Substitutions in a minibinder against an acyl-CoA thioesterase

The target, an acyl-CoA thioesterase from the Bacteroidota/Chlorobiota group (possibly one domain of it): MDISKFKHIDHIHVRNYEIDWQGIVHNGNYLLYFEIARVNYFKEIEMKIDERSISGSIRIVLVRNEIDYLNSASYDDRLKIYTRISSIKNSSFVCEGLMYNVGTNLPIAKNLAVHVWTDARTKKSIPVPNDFRRLVDKYEGGNAEILWPTIEV

The starting binder, 69 residues long: RKPRILASAEFYDDDDDDRNYAFVVYLDSNGRLRLRATSYDGYDDDDFERALAEFKGVIDKAVNDYFFN

Predicted complex (target, then binder):
């Protein structure tokens, strides 16, 4: 797995899993771990809930969540999760996640999550705001594939 | 080699015949275990997470079988 384009790293300690009678920890919650990392990513790029969004006009909706399972994780493992936004289209953006075991340096899982900006009232897609595109472009150092609105001159 | 579905679930709105969510656990053409979860409704994350939580036990079984069986 190629980590060269990833800037954001989060650390998670696998806790509170019940082990089965054989001492094997269930491979639960990979979706939860990737979600935690995405939330932390959004905080890191300074994405804020706009006060205008509090009026109920905008929702960002998860519409697709994919995981490739590479290796298992066990109770008490420490994980590192690389997160980036890889692309922004008209109304959607793609988050990529890579999960590694810190102790063994084995790849655990890959994640792809697609979000859509929507009008909260109509539930229809809306264009990704240019402010969000700028935040992502700045944070990703130009490595994200971003569709920019074009004004012909 | 064709992908092989190990488990799937579809969830529908009570008032609508349209599929809201689909969850599929499968082996791809290379034998790698994958999950795909899709929201067709575009609804908020709380509904999607709740539906996914119902499927979580099936996911956990499939992942455990893949690595330890």
């Amino acid at each position: 797995m190629d980590i060269s384009k990833f800037k954001h790293i989060d650390h998670i300690h696998v806790r509170n899993y019940e082990i089965d009678w054989q001492g094997i920890v269930h491979n639960g919650n990979y979706l939860l771990y990737f979600e935690i990392a995405r939330v932390n990513y959004f905080k890191e790029i300074e994405m804020k809930i706009d006060e205008r969004s509090i009026s109920g006009s905008i929702r960002i909706v998860l519409v697709r969540n994919e995981i490739d399972y590479l290796n298992s994780a066990s109770y008490d493992d420490r994980l590192k999760i690389y997160t980036r936004i890889s692309s922004i289209k008209n109304s959607s953006f793609v988050c990529e996640g890579l999960m590694y075991n810190v102790g063994t340096n084995l790849p655990i899982a890959k994640n792809l999550a697609v979000h859509v900006w929507t009008d909260a009232r109509t539930k229809k897609s809306i264009p990704v705001p240019n402010d969000f595109r700028r935040l992502v472009d700045k944070y990703e150092g130009g490595n994200a594939e971003i569709l920019w609105p074009t004004i012909e001159v | 080699r064709k992908p092989r579905i190990l488990a799937s679930a579809e969830f529908y709105d009570d008032d609508d015949d349209d599929r809201n969510y689909a969850f599929v656990v499968y082996l791809d053409s290379n034998g790698r275990l994958r999950l795909r979860a899709t929201s067709y409704d575009g609804y908020d994350d709380d509904d999607f997470e709740r539906a996914l939580a119902e499927f979580k036990g099936v996911i956990d079984k499939a992942v455990n079988d893949y690595f330890f069986n």

The site centres on an exposed target strand, Leu62 to Tyr69, with the following loop through Ser72 and a nearby helix carrying Asn27 and Leu31. The binder's third strand pairs with that strand through backbone hydrogen bonds, while its helix lies across the neighbouring side chains. All structures and outcomes here are model predictions; none comes from an experiment. Each mutant is built on, and compared with, the best design so far, called the incumbent.

Mutant 1. L33V and A37G both shrink residues in the binder's pairing strand. Leu33 packs against target Tyr69 and hydrogen-bonds to its backbone, and Ala37 pairs with target Asn65. Predicted binding is much weaker, and the mutant has no reliable docked structure. Glycine's flexibility may loosen the strand, or valine may be too short for Tyr69, but the two effects cannot be separated.

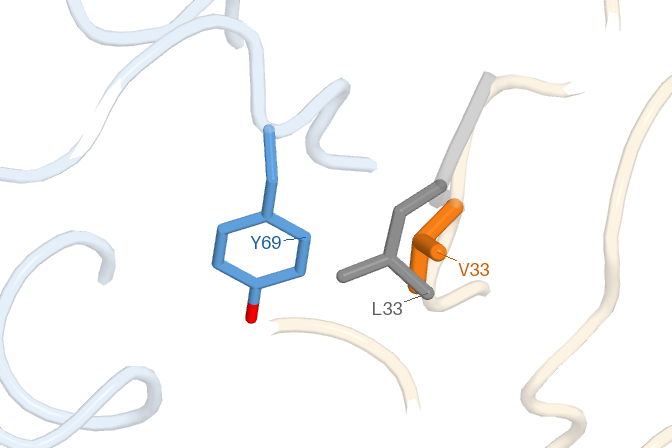
L33V beside target Tyr69, with the old side chain in gray, the new one in orange and the target in blue. Throughout, dashed lines are the polar contacts of just the one model drawn; the text counts only contacts that most of the models share.

Mutant 2. L33F, K56Q and F67H change the same Leu33 and two binder helix residues: Lys56, which grazes target Gly28 and Asn29, and Phe67, which covers target Tyr69 through Ser72. The set is expected to reduce affinity sharply. Again the model cannot place the binder with confidence. A bulky ring at 33 or a more polar one at 67 could plausibly disturb the packing around Tyr69.

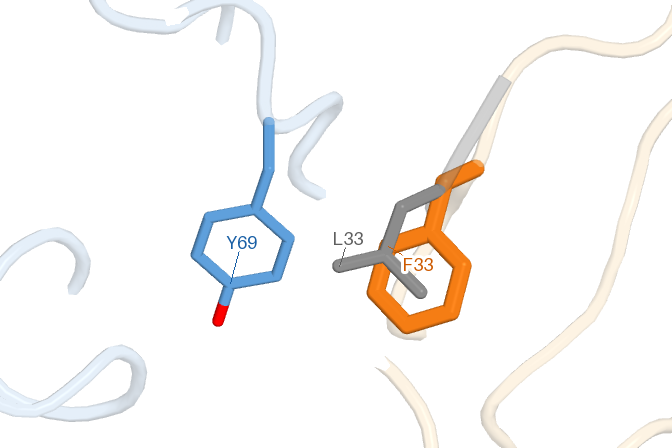
L33F next to target Tyr69.

Mutant 3. This one carries R34K, Y43A and F67L. Binder Arg34 forms a salt bridge with target Asp68, Tyr43 brushes target Val61 and Lys123, and Phe67 covers the Tyr69 loop. Together the substitutions are predicted to impair binding. Lys34 keeps the salt bridge, but Leu67 only skims Tyr69 and the binder shifts, bringing its Lys56 against target His26. Lost loop coverage is a possible cause in this setting.

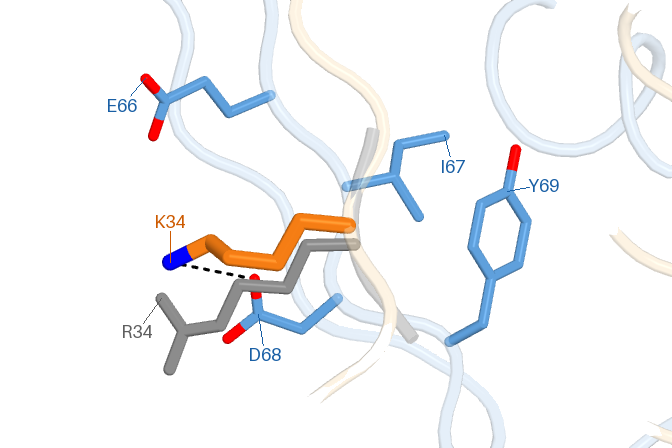
R34K with target Glu66, Ile67, Asp68 and Tyr69.

Mutant 4. A37I and I59L act on the binder's strand and helix respectively. Ala37 offers only its backbone bond to target Asn65, and Ile59 hardly reaches target Leu31 and Tyr69. Predicted binding is stronger, and this becomes the incumbent. Ile37 keeps the backbone bond and packs on Leu31, while Leu59 settles against Tyr69. Binder Lys56 and Asp60 also engage target His26, and a backbone hydrogen bond links binder Tyr43 to target Arg59, though binder Phe48 leaves target Leu62. Better filling of the hydrophobic space between strand and helix probably helps, with neither substitution tested alone.

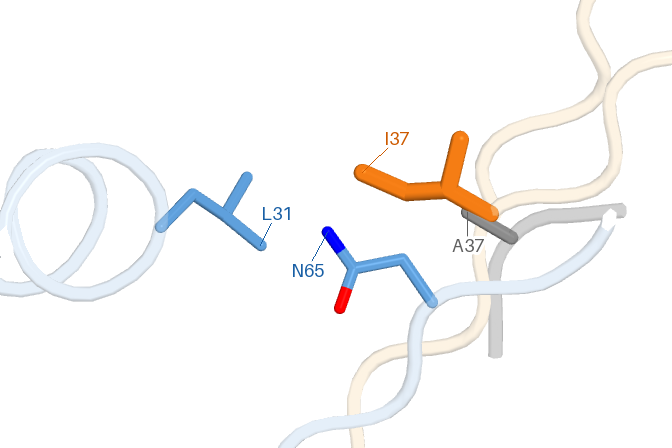
A37I with target Leu31 and Asn65.

Mutant 5. F23Y adds a hydroxyl to a residue in the binder's second strand that has no lasting target contact, and F67L replaces the ring covering the Tyr69 loop. A large drop in affinity is expected. Leu67 retains only target Asn71 and Ser72. Binder Leu35 and Ser39 lose their packing on target Ile67 and Val63, and binder Asp45 approaches the like-charged target Glu35. Tyr23 still makes no contact, so any effect it has is presumably through the binder's own fold.

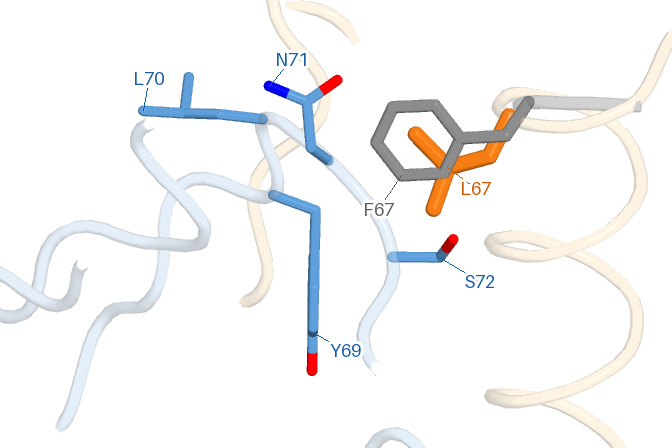
F67L with target Tyr69, Leu70, Asn71 and Ser72.

Mutant 6. D45E, Y66H and F67L all lie in the binder's helix. Asp45 has no steady partner, Tyr66 lightly touches target Tyr69, and Phe67 spans the loop. This combination is predicted to impair binding. His66 loses the light contact, Glu45 makes none, and Leu67 again reaches just Asn71 and Ser72. Binder Asn64 gains a hydrogen bond to target Asn27, but binder Arg32 and Leu35 lose packing on target Leu70 and Ile67. Shrinking two aromatic neighbours together may leave Tyr69 too exposed.

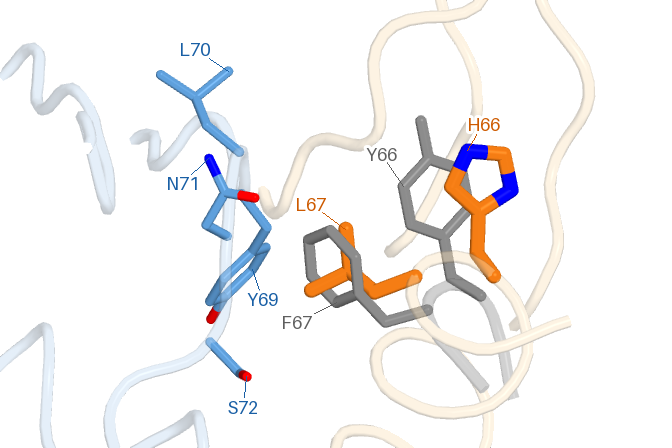
F67L and Y66H with target Tyr69, Leu70, Asn71 and Ser72.

Mutant 7. K56L, L59S and F67K alter binder residues that rest on target His26, Tyr69 and the Tyr69 loop, in that order. Predicted binding is far weaker, with no trustworthy pose to inspect. A small polar residue and a charged one replace two hydrophobic partners of Tyr69, which is a likely explanation, although Leu56 could also contribute.

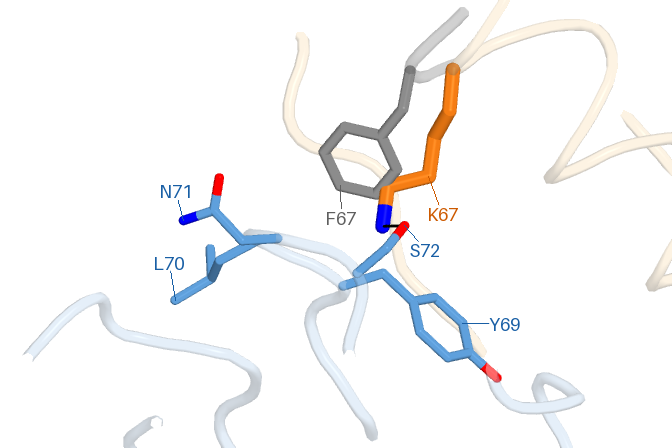
F67K with target Tyr69, Leu70, Asn71 and Ser72.

Mutant 8. L52I reshapes a binder side chain that packs on target Leu31, and K56E reverses the charge of one lying on target His26. Expected affinity is about the same, so the incumbent stays. Ile52 keeps its packing, and Glu56 both packs on His26 and hydrogen-bonds to it. Both positions seem tolerant here, and the extra hydrogen bond brings no evident net gain.

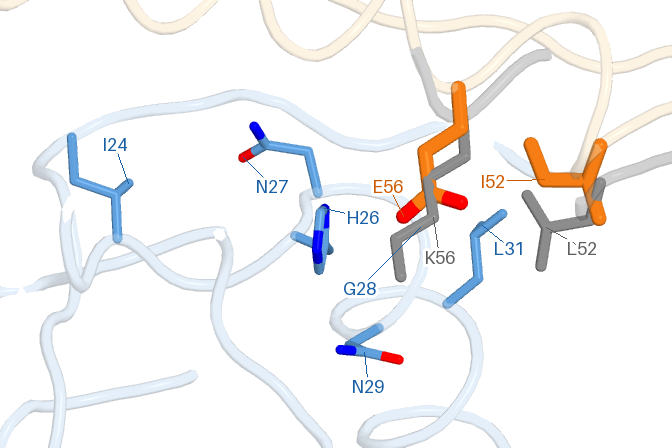
K56E and L52I with target Ile24, His26, Asn27, Gly28, Asn29 and Leu31.

Mutant 9. D14E, D45E and V58E put glutamate at one loop and two helix positions of the binder, none in steady contact with the target. Predicted binding is essentially unchanged. The new side chains also stay clear, which probably explains the indifference. Elsewhere, binder Asp60 loses its hydrogen bond to target His26, while binder Arg36 is relieved of a like-charge approach to target Arg64.

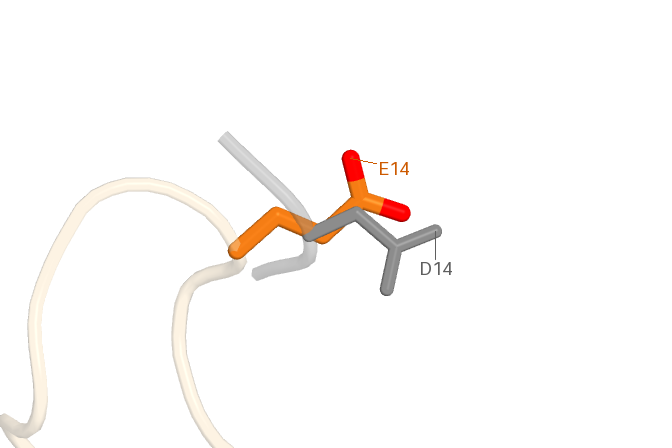
D14E, with the old binder laid onto the new pose and no target residue close enough to draw.

Mutant 10. L33I, D45E and F67L replace the binder's strand leucine on target Tyr69, its non-contacting aspartate and its loop-covering phenylalanine. The trio is expected to enhance affinity and becomes the incumbent. Ile33 keeps both the backbone bond and the packing with Tyr69. Much as in mutant 6, Leu67 sits on Asn71 and Ser72, binder Asn64 bonds to target Asn27, and binder Leu35 loses its packing on Ile67. The two mutants differ only in that this one has Ile33 and retains Tyr66, so one or both must account for the gap. Isoleucine's preference for strands may matter, since the contacts alone explain little.

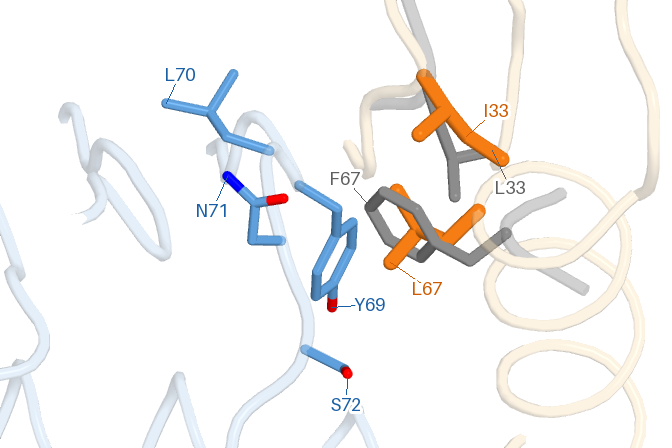
F67L and L33I with target Tyr69, Leu70, Asn71 and Ser72.

Mutant 11. R34K, Y43A and K56E change the binder's salt bridge to target Asp68, the loop residue bonded to target Arg59, and the lysine on target His26. They are predicted to improve binding, and all three pass into the new incumbent. Lys34 preserves the salt bridge, Glu56 packs on His26, and Ala43 lets go of the target. Binder Ser39 gains a hydrogen bond to the backbone of target Leu62, perhaps securing that end of the strand pair. Each substitution appeared earlier without a net gain, so the benefit seems to depend on context.

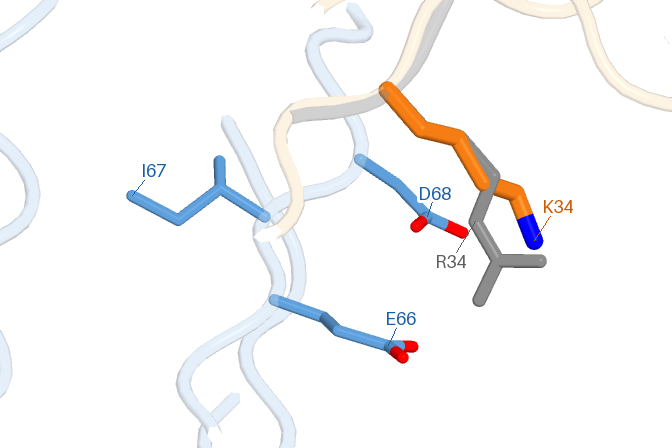
R34K with target Glu66, Ile67 and Asp68.

Mutant 12. Y21H and R32I change binder strand residues that currently have no steady target contact, and L52I changes a partner of target Leu31. Predicted binding is much weaker. Yet contacts are added: Ile32 packs on target Asp68 and Leu70, Ile52 reaches Gly28 as well as Leu31, and binder Ala43 and Phe48 engage target Leu62, although Ser39 loses its bond there. The contacts do not explain the result. Since L52I was tolerated in mutant 8, the other two substitutions are the likelier suspects.

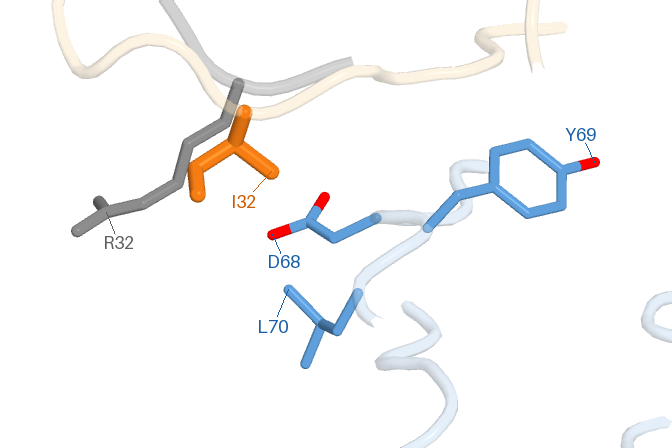
R32I with target Asp68, Tyr69 and Leu70.

Mutant 13. R1M, E49N and E56Q remove three binder charges, of which only Glu56 touches the target, at His26. No real change in affinity is expected, and the incumbent is kept. Gln56 packs on His26 as before, and the other two remain out of contact. Position 56 appears to need no particular charge.

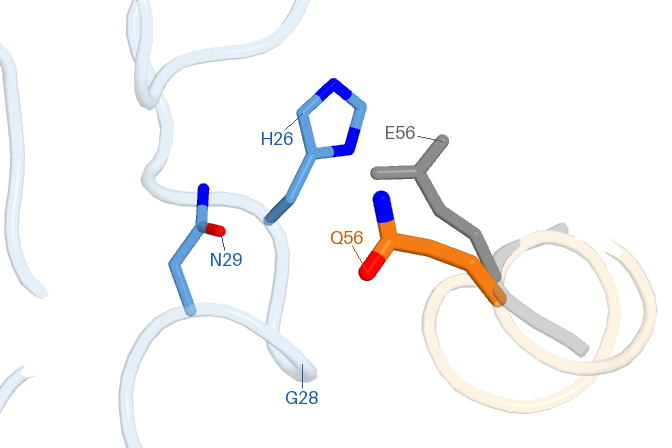
E56Q with target His26, Gly28 and Asn29.

Mutant 14. Here the substitutions are I37F, G42D and D60Q. Binder Ile37 packs on target Leu31 and pairs with Asn65, Gly42 sits free in a loop, and Asp60 hydrogen-bonds to target His26 and Asn27. The set is predicted to impair binding severely. The binder docks differently, with Phe37 on target Asn29 and Gln60 only skimming target Glu35, Ile60 and Leu62. An oversized ring, a less flexible loop or the loss of the aspartate's bonds could each be responsible.

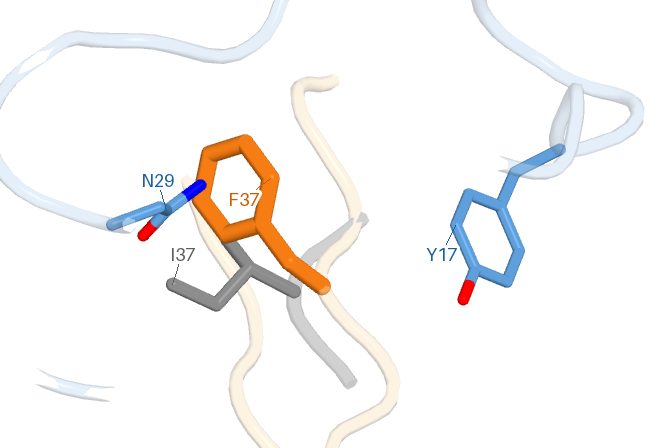
I37F with target Tyr17 and Asn29, the old binder laid onto the new pose.

Mutant 15. I33P and I37L replace the binder's strand isoleucines on target Tyr69 and Leu31, and F68A truncates a helix residue resting on target Ile24 and Ser72. The mutant is expected to reduce affinity. Pro33 and Leu37 keep backbone bonds, but Pro33 no longer packs on Tyr69, and Leu37 leans on Asn65 instead of Leu31. Ala68 loses contact, and binder Asp60 nears the like-charged target Asp20. The lost hydrophobic packing probably outweighs Leu67's new contact with Tyr69.

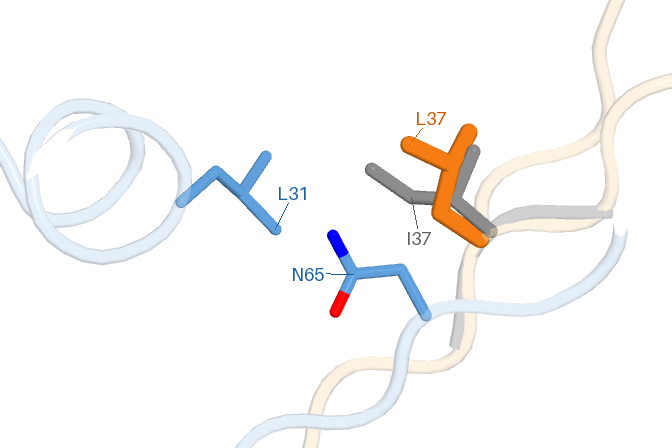
I37L with target Leu31 and Asn65.

Mutant 16. L59M changes a binder residue packed on target Asn27 and Tyr69, while L67F restores the original ring where leucine now touches target Leu70, Asn71 and Ser72. Predicted binding is far weaker. Met59 keeps Asn27 but loses Tyr69. Phe67 gains Tyr69 and gives up Ser72, and binder Leu35 regains target Ile67. The lost packing at 59 may be costly, or the ring may fit poorly among its present neighbours.

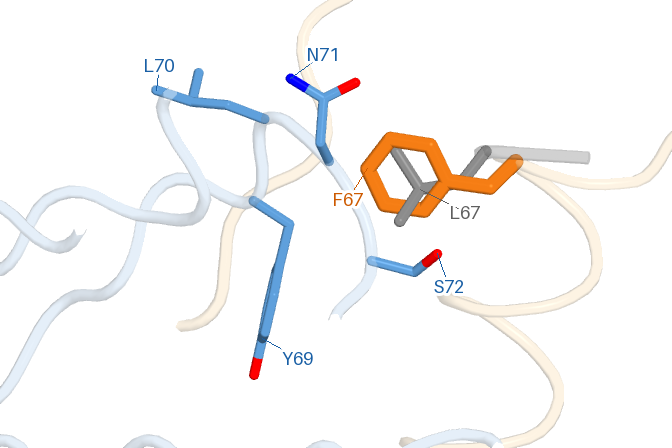
L67F with target Tyr69, Leu70, Asn71 and Ser72.

The best design overall is mutant 11, which carries L33I, R34K, A37I, Y43A, D45E, K56E, I59L and F67L. Its modelled interface is confident, and its predicted binding is much stronger than that of the starting binder.

Its sequence: RKPRILASAEFYDDDDDDRNYAFVVYLDSNGRIKLRITSYDGADEDDFERALAEFEGVLDKAVNDYLFN

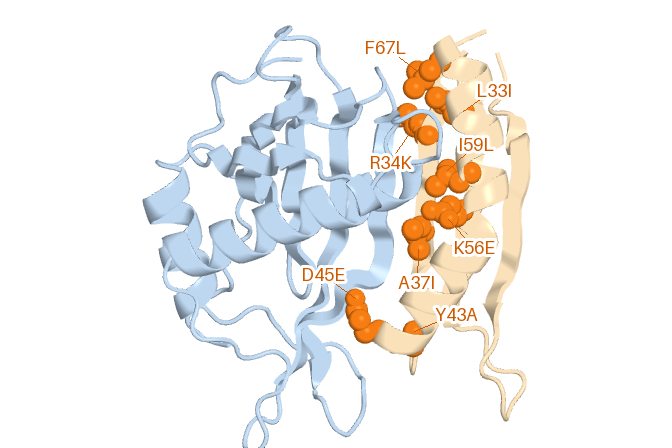
The final complex, with the target in pale blue, the binder in pale orange and side chains that differ from the start as orange spheres.

For this target, the predictions favor a binder strand whose positions 33, 35, 37 and 39 pair with the backbone of target Tyr69, Ile67, Asn65 and Val63. Medium-sized aliphatic side chains suit the hydrophobic patch: binder Ile33, Leu35, Leu59 and Val63 on target Tyr69, and binder Leu35, Ile37 and Leu52 on target Leu31. A positive charge at binder position 34 meets target Asp68, and binder Arg36 meets target Glu66.

Along the binder's helix, the favored design has Asp60 and Asn64 hydrogen-bonding in the target's His26 and Asn27 region, and a long polar side chain at 56 resting on His26. Binder Phe68 covers target Ile24 and Ser72, beside a hydrophobic residue at 67, where the choice of leucine or phenylalanine depends on the rest of the sequence.

The predictions disfavor mutants with glycine, proline or bulky rings at strand positions 33 and 37, or polar replacements around target Tyr69, though each was tested only alongside other changes. Binder positions 21 and 23 also deserve caution despite making no target contact, and added contacts alone do not ensure stronger predicted binding.